# Design review: a minibinder for an Alistipes sigma factor

The starting design was an 89-residue helical minibinder that rested its third and fourth helices against a helical face of the target, a sigma factor from Alistipes. The target sequence may represent only one domain of that protein. All structures and binding effects here were predicted by computation, and none was measured.

Target sequence: MAYTFDISDNRRIVEALKTGDEETFKEVYTAFCAPLRHYATTILQNEQAAYEVVQDVFTAVWLNRKRLDAAKPLRNYLLRAVHNNSLRLLKYDEARRRREISAAAELHGGWDQEKEVPPPNWPLLFHGFLNRAAKCC

Starting design: SREAMRELIRTMIKAMKAAGLDVSPILEYRKRAAAAAGDDDDDDEAEEEIDLQSSVLIFRILKRAAKRGDDEAERIYREFRRQLFALVL

Structure prediction before any mutation:
């Protein structure tokens, strides 16, 4: 009870992240995951895609934690990153859909190879990690 | 855990090799970094740094390949991201 996490203490949070403090990372994720997913959903109109954007942003924060700037609000960085990545994904999906429509028109001309088959080797490589899938929230 | 992270990196490197991606930058980095750390070193922080930089290199290689339209690299990228995130939380 004597120790509590204070999401408003930006400098303390960022300095802890820079040293690799996983407990601070978990607390930051817990505080921001839901509001950021909600925001990304307003852009993407797709809750699963929004979750993946948020996951990608937090992964990038963790991997690049030593480059964080304690003088800048981490909250603002997170929001900007989620915003930018959501817009990028939205544009990518629109471009991919246009390519798939064009490819479908050409496929009426003779292609047959649409199989939803994962690569044979990599599902086995991830087997142990798939069973430990993290629960968000 | 450091052991789970190291196993994930090893697994990703194997998947990247099977997908035909050039993993030489990762392997050369790890070899050089291990030599610089010396032997019989209990410096767990040095090992964590090697794994962190290896992860950065893995994401960089996968991201570039996915941008070129390599669908298998895209799948490996998303799975590595998911697994790495799960390990930290």
């Amino acid at each position: 009870m004597a120790y509590t996490f204070d999401i408003s203490d930006n400098r303390r949070i960022v300095e802890a992240l820079k040293t690799g403090d996983e407990e601070t990372f978990k607390e930051v994720y817990t505080a921001f995951c839901a509001p950021l997913r909600h925001y990304a959903t307003t852009i993407l109109q797709n809750e699963q895609a929004a979750y993946e954007v948020v996951q990608d942003v937090f992964t990038a924060v963790w991997l690049n934690r030593k480059r964080l700037d304690a003088a800048k609000p981490l909250r603002n960085y997170l929001l900007r990153a989620v915003h930018n990545n959501s817009l990028r994904l939205l544009k990518y999906d629109e471009a991919r859909r246009r390519r798939e429509i064009s490819a479908a028109a050409e496929l009426h001309g003779g292609w047959d190879q649409e199989k939803e088959v994962p690569p044979p080797n990599w599902p086995l490589l991830f087997h142990g990690f798939l069973n430990r899938a993290a629960k968000c929230c | 855990s450091r052991e789970a992270m190291r196993e994930l990196i090893r697994t990703m490197i194997k998947a990247m090799k099977a997908a035909g991606l050039d993993v030489s930058p990762i392997l050369e980095y790890r070899k050089r970094a291990a030599a610089a750390a010396g032997d019989d070193d209990d410096d767990d922080e040095a090992e964590e740094e090697i794994d962190l930089q290896s992860s950065v290199l893995i994401f960089r290689i996968l991201k570039r390949a996915a941008k070129r339209g390599d669908d298998e690299a895209e799948r490996i990228y998303r799975e590595f991201r998911r697994q790495l995130f799960a390990l930290v939380l």

From the binder's helix 3, Glu49 formed a salt bridge with target Lys66, while Leu52 and Phe59 lay against target Leu63. From helix 4, Tyr77, Arg78 and Arg81 engaged the target's acidic Glu52 and Asp56. Binder Leu84 also met target Leu63, and binder Phe85, Val88 and Leu89 covered an aromatic patch made of target Phe25, Tyr29, Phe58 and Trp62.

Each step placed one binder mutation on the current lead, the best design up to that point.

## Step 1: Phe59His

Phe59His scored far above the starting design and became the current lead. The phenylalanine in helix 3 had packed against target Thr59 and Leu63. Histidine kept only Leu63, while binder Tyr77 gained packing against target Asp56. A smaller, more polar ring may have let helix 4 settle better, though the contacts only partly explain so large a gain.

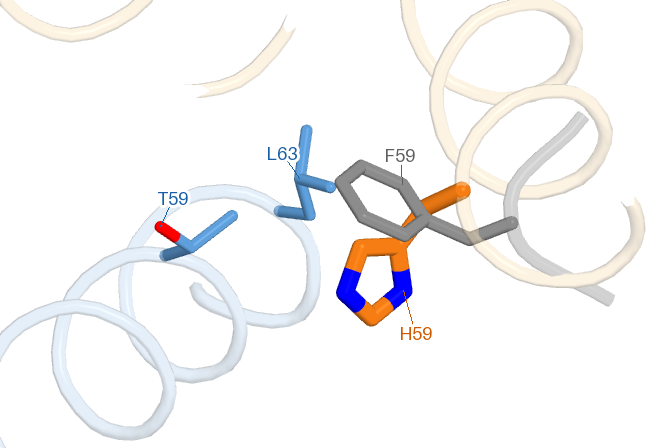
Phe59His is shown with target Thr59 and Leu63, with the old side chain in gray, the new one in orange and target residues in blue. In every panel, a dashed line is a polar contact in that particular model; the description keeps to bonds found in a majority of the models.

## Step 2: Leu52Met

With Leu52Met, the modelled interface deteriorated sharply. Leucine in helix 3 had rested on target Leu63, Arg65 and Lys66, whereas methionine lost Leu63 and only grazed the other two. Both are hydrophobic, so leucine's branched shape probably mattered.

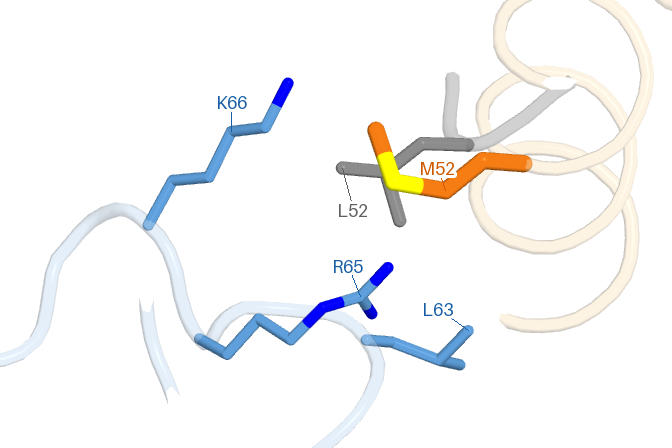
Leu52Met is shown beside target Leu63, Arg65 and Lys66.

## Step 3: Lys63Tyr

Lys63Tyr scored far below the current lead, and the complex could not be modelled with confidence. The lysine in helix 3 had only brushed target Asp56. Even so, its positive charge may have suited that acidic neighbor in a way a neutral ring could not.

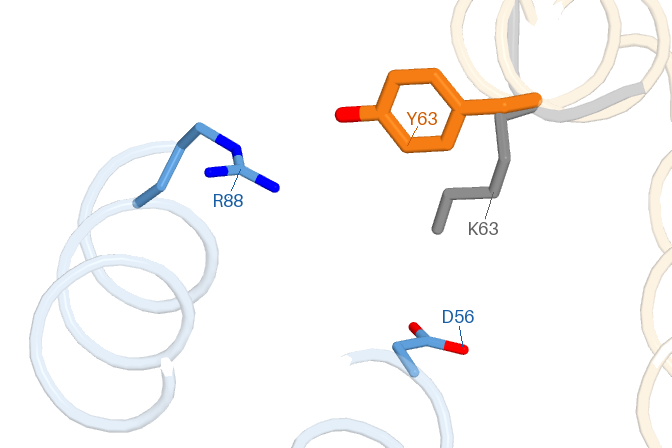
Lys63Tyr is laid onto the earlier design's pose, with target Asp56 and Arg88.

## Step 4: Val88Glu

Val88Glu fell far below the current lead and left the binder without a reliable placement. Valine, late in helix 4, had sat against target Phe25 and Trp62. Burying a carboxylate against those rings would probably be costly.

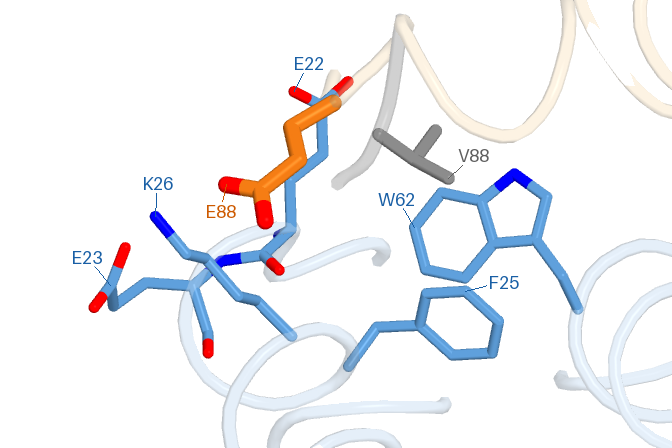
Val88Glu is laid onto the earlier design's pose, with target Glu22, Glu23, Phe25, Lys26 and Trp62.

## Step 5: Leu84Glu

The modelled interface deteriorated greatly under Leu84Glu, and the binder's position was again uncertain. This helix 4 leucine had packed against target Leu63, a hydrocarbon side chain that offers nothing to compensate a charge.

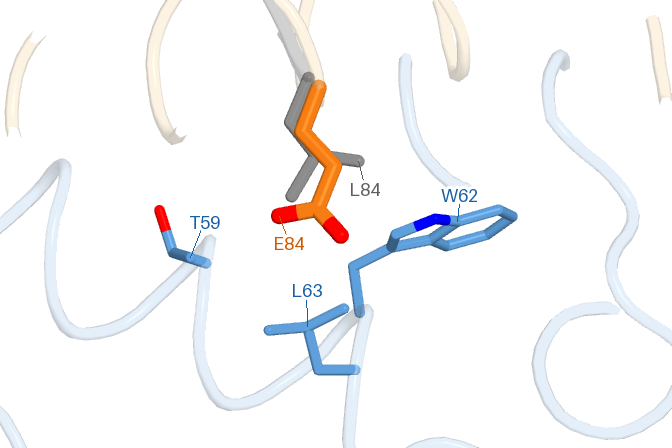
Leu84Glu is laid onto the earlier design's pose, with target Thr59, Trp62 and Leu63.

## Step 6: Leu89Arg

Leu89Arg scored far below the current lead, with no dependable arrangement of the two chains. The terminal leucine, just past helix 4, had covered target Phe25, Lys26 and Tyr29. Arginine probably gave up that nonpolar fit while bringing a positive charge toward the target's lysine.

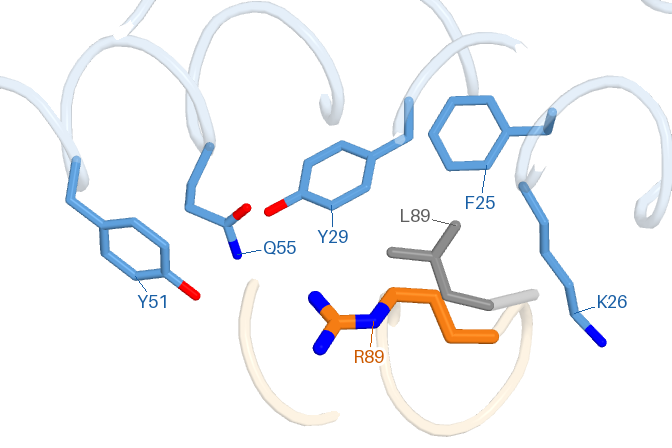
Leu89Arg is shown with target Phe25, Lys26, Tyr29, Tyr51 and Gln55.

## Step 7: Leu84Val

Leu84Val came in far below the current lead. Valine still reached target Leu63 and added Thr59, but binder Tyr77 and Arg81 lost their packing on target Asp56 and Gln55, respectively. Binder Arg60 also came close to the like-charged target Arg67. Together with the glutamate result, this suggested that the position needed leucine's length as well as its hydrophobicity.

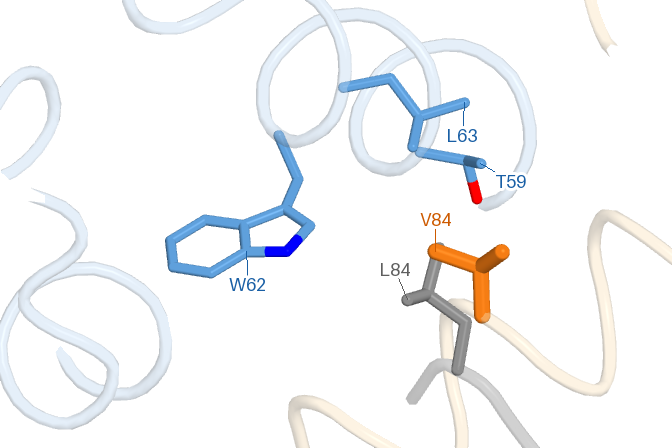
Leu84Val is shown against target Thr59, Trp62 and Leu63.

## Step 8: Ala15Lys

Ala15Lys scored above the current lead and replaced it, carrying His59 along. Neither residue at this helix 1 position made a lasting contact with the target, so the contacts did not explain the gain. An effect on the binder's own fold or charge was possible.

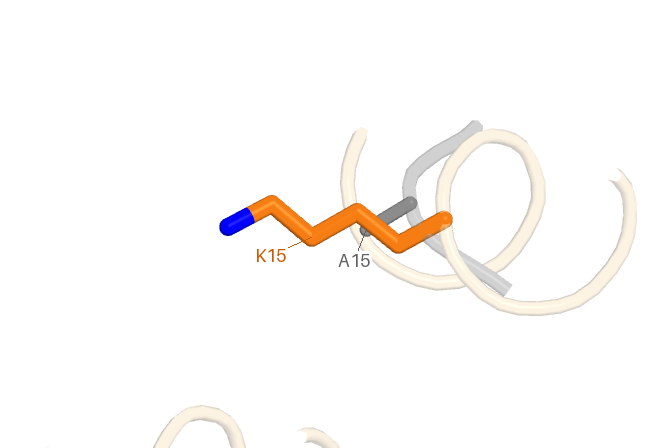
Ala15Lys is shown with no target residue near enough to draw.

## Step 9: Arg78Met

Under Arg78Met, the modelled interface deteriorated severely and no trustworthy pose emerged. The arginine in helix 4 had formed a salt bridge with target Glu52. Methionine is also long and flexible but is uncharged, which pointed to the ion pair as the important feature.

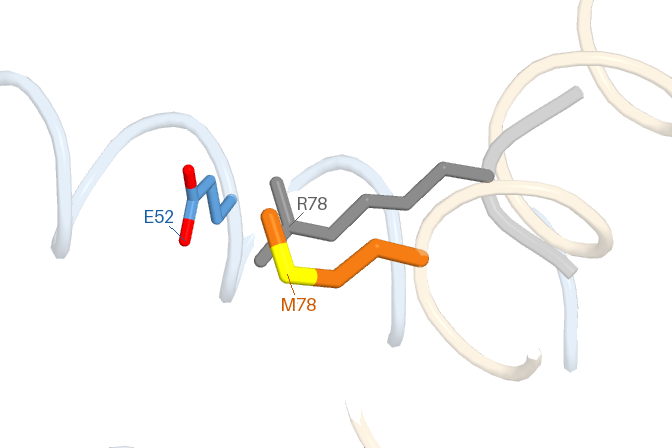
Arg78Met is shown with target Glu52.

## Step 10: Val88Ile

Val88Ile scored far below the current lead. Isoleucine touched the same target residues that valine did by then, Glu22, Phe25 and Trp62, but binder Arg81 lost its salt bridge to target Glu52. The added carbon may have nudged helix 4 out of position. With glutamate also disfavored, the site appeared to prefer a small nonpolar residue.

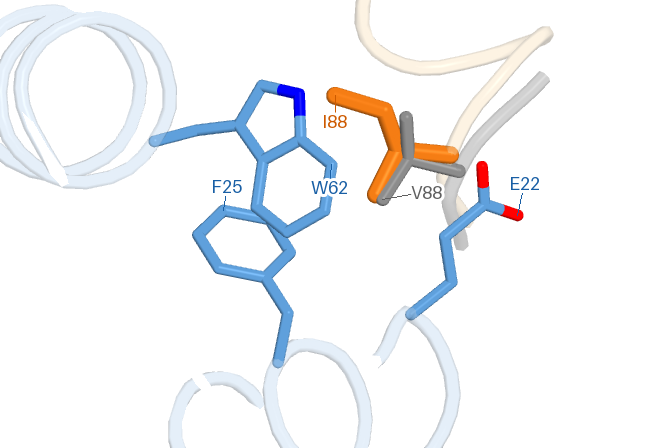
Val88Ile is shown against target Glu22, Phe25 and Trp62.

## Step 11: Phe85Tyr

Phe85Tyr brought a large deterioration in the modelled interface. Phenylalanine in helix 4 had nestled among target Phe25, Gln55, Phe58 and Thr59. Tyrosine kept Gln55 and Thr59, reached Tyr29 and hydrogen-bonded to the Gln55 backbone, but lost both phenylalanines. The new bond apparently could not repay that aromatic packing.

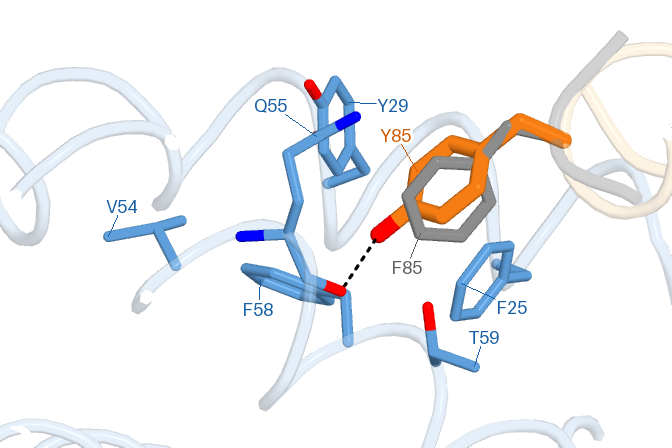
Phe85Tyr is shown among target Phe25, Tyr29, Val54, Gln55, Phe58 and Thr59.

## Step 12: Arg81Met

Arg81Met scored far below the current lead. This helix 4 arginine had paired with target Glu52 and Asp56 and leaned on Gln55, whereas methionine met only Thr59. The binder shifted, bringing its Leu84 onto target Thr59 and its Phe85 onto target Tyr29. Binder Tyr77 lost target Asp56 and binder Arg78 lost target Glu52, suggesting that Arg81 had held the whole polar cluster in place.

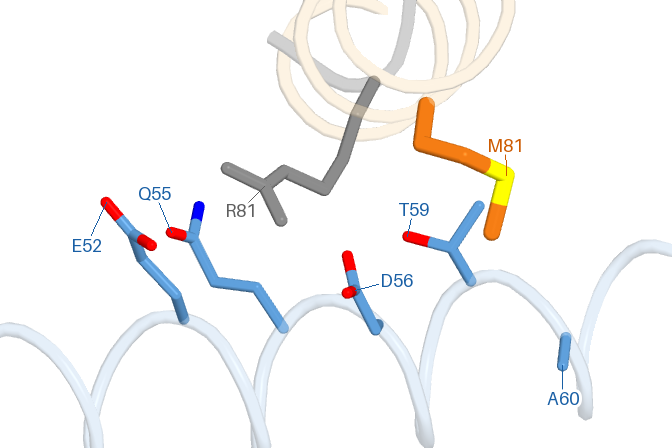
Arg81Met is shown with target Glu52, Gln55, Asp56, Thr59 and Ala60.

## Step 13: Leu52Trp

Leu52Trp landed far below the current lead, and its docking was uncertain. The large indole may not have fitted where leucine lay on target Leu63, Arg65 and Lys66. As with methionine, hydrophobicity alone seemed insufficient.

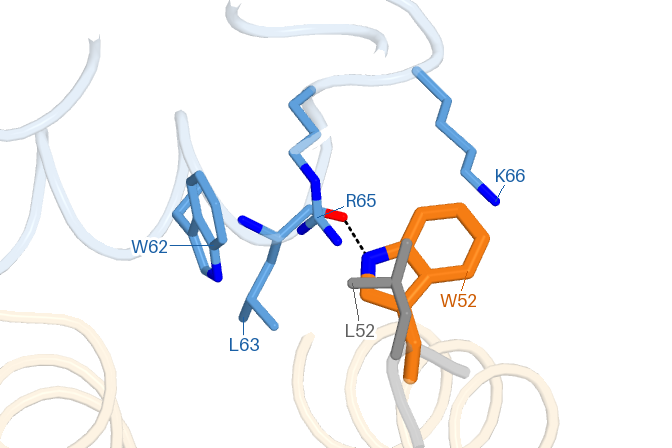
Leu52Trp is shown near target Trp62, Leu63, Arg65 and Lys66.

## Step 14: Val56Arg

With Val56Arg the modelled interface improved, and this variant became the current lead, retaining Lys15 and His59. Valine in helix 3 had simply packed on target Leu63. Arginine preserved that packing and added hydrogen bonds to the Leu63 backbone and to target Asn64. Its hydrocarbon stem and polar tip probably suited this mixed surface well enough to outweigh the nearby positive charge of target Arg67.

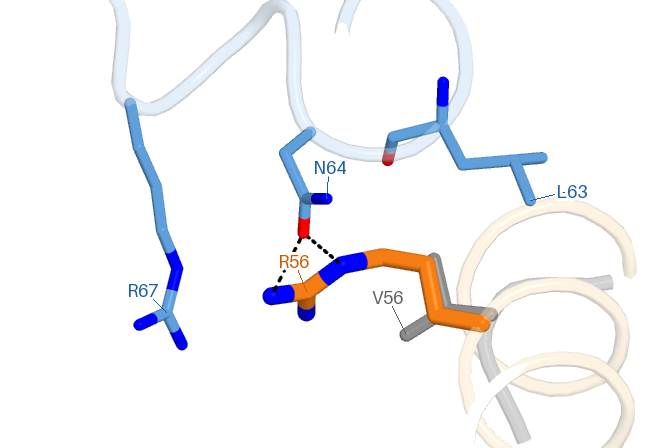
Val56Arg is shown with target Leu63, Asn64 and Arg67.

## Step 15: Gln53Glu

Gln53Glu scored about level with the current lead and was not kept. Neither side chain at this helix 3 position engaged the target consistently, which fitted the indifference to an added charge.

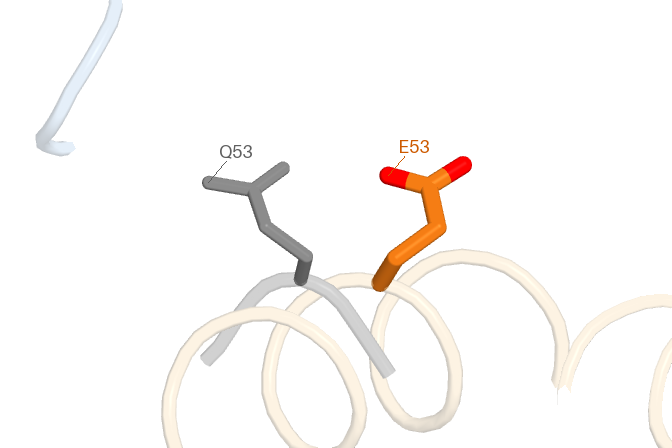
Gln53Glu is shown with no target residue within drawing range.

## Step 16: Lys63Asp

The modelled interface deteriorated steeply with Lys63Asp. In the current lead, the lysine formed a salt bridge with target Asp56, but aspartate found no stable partner and was probably repelled. The binder moved, so that its Glu49 lost target Lys66 and its Leu52 left target Arg65 and Lys66. New packing by binder Lys67, Leu84 and Phe85, on target Tyr92, Thr59 and Tyr29 respectively, did not compensate. Like the tyrosine result, this argued for a positive charge here.

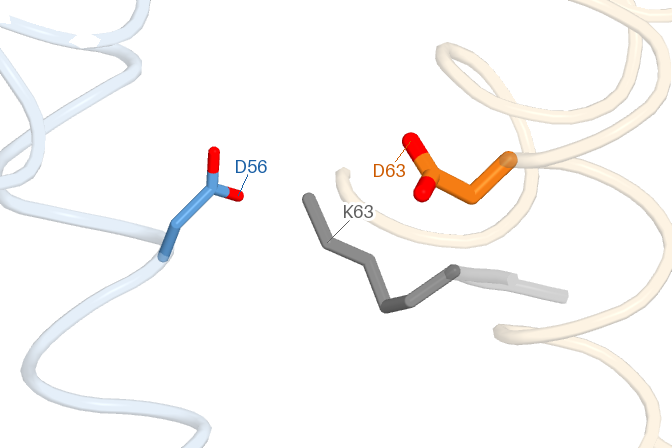
Lys63Asp is shown with target Asp56.

## Step 17: Arg81Tyr

Arg81Tyr scored far below the current lead and yielded no convincing complex. Arginine had by then added a hydrogen bond with the backbone of target Glu52 to its salt bridges with Glu52 and Asp56. Tyrosine, like methionine, lacked the charge that this acidic patch appeared to require.

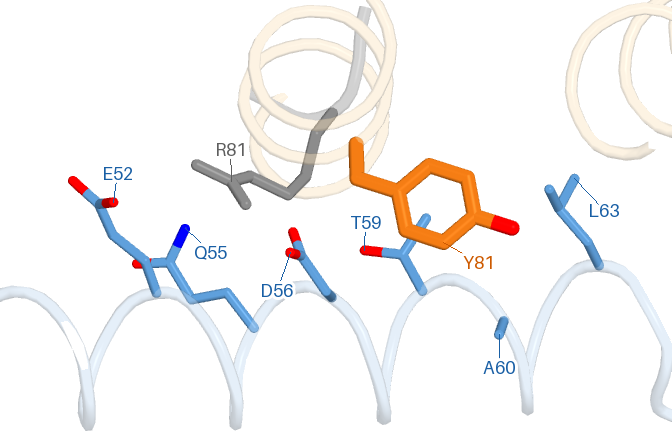
Arg81Tyr is shown with target Glu52, Gln55, Asp56, Thr59, Ala60 and Leu63.

## The final design: Ala15Lys + Val56Arg + Phe59His

The best design overall came from step 14. It scored far above the start, and its interface was predicted with confidence.

Final sequence: SREAMRELIRTMIKKMKAAGLDVSPILEYRKRAAAAAGDDDDDDEAEEEIDLQSSRLIHRILKRAAKRGDDEAERIYREFRRQLFALVL

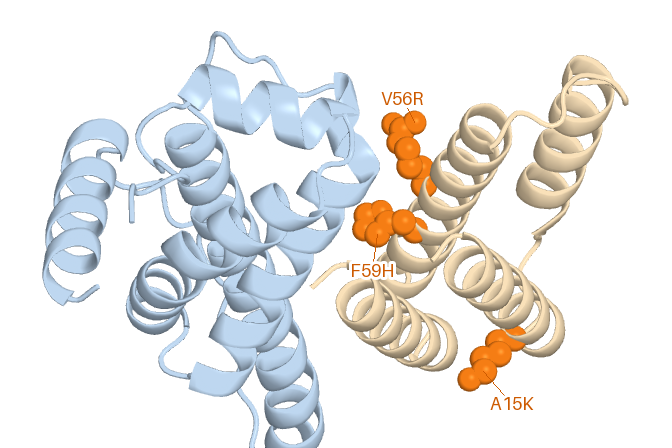
The whole final complex is shown with the target in pale blue, the binder in pale orange and the side chains that differ from the start as orange spheres.

## What this target wants from a binder

At the target's aromatic patch, the predictions favored closely fitted nonpolar side chains: binder Phe85, Val88 and Leu89. Around target Leu63, they favored leucine at binder positions 52 and 84, histidine over phenylalanine at 59, and an arginine at 56 that could both pack and form hydrogen bonds.

Facing target Glu52 and Asp56, they favored positive charge from binder Lys63, Arg78 and Arg81. Arg78 belongs in that group even though its salt bridge was not evident in the final model. Binder Glu49, Tyr77 and Phe80 also contacted the target but were never varied, and Lys15 was favored without any contact to explain it.

The predictions argued against putting charge at binder positions 84, 88 or 89, and against removing it from 63, 78 or 81. They also warned against assuming that a conservative swap is safe, since Leu52Met, Leu84Val, Phe85Tyr and Val88Ile each cost heavily in the modelled interface.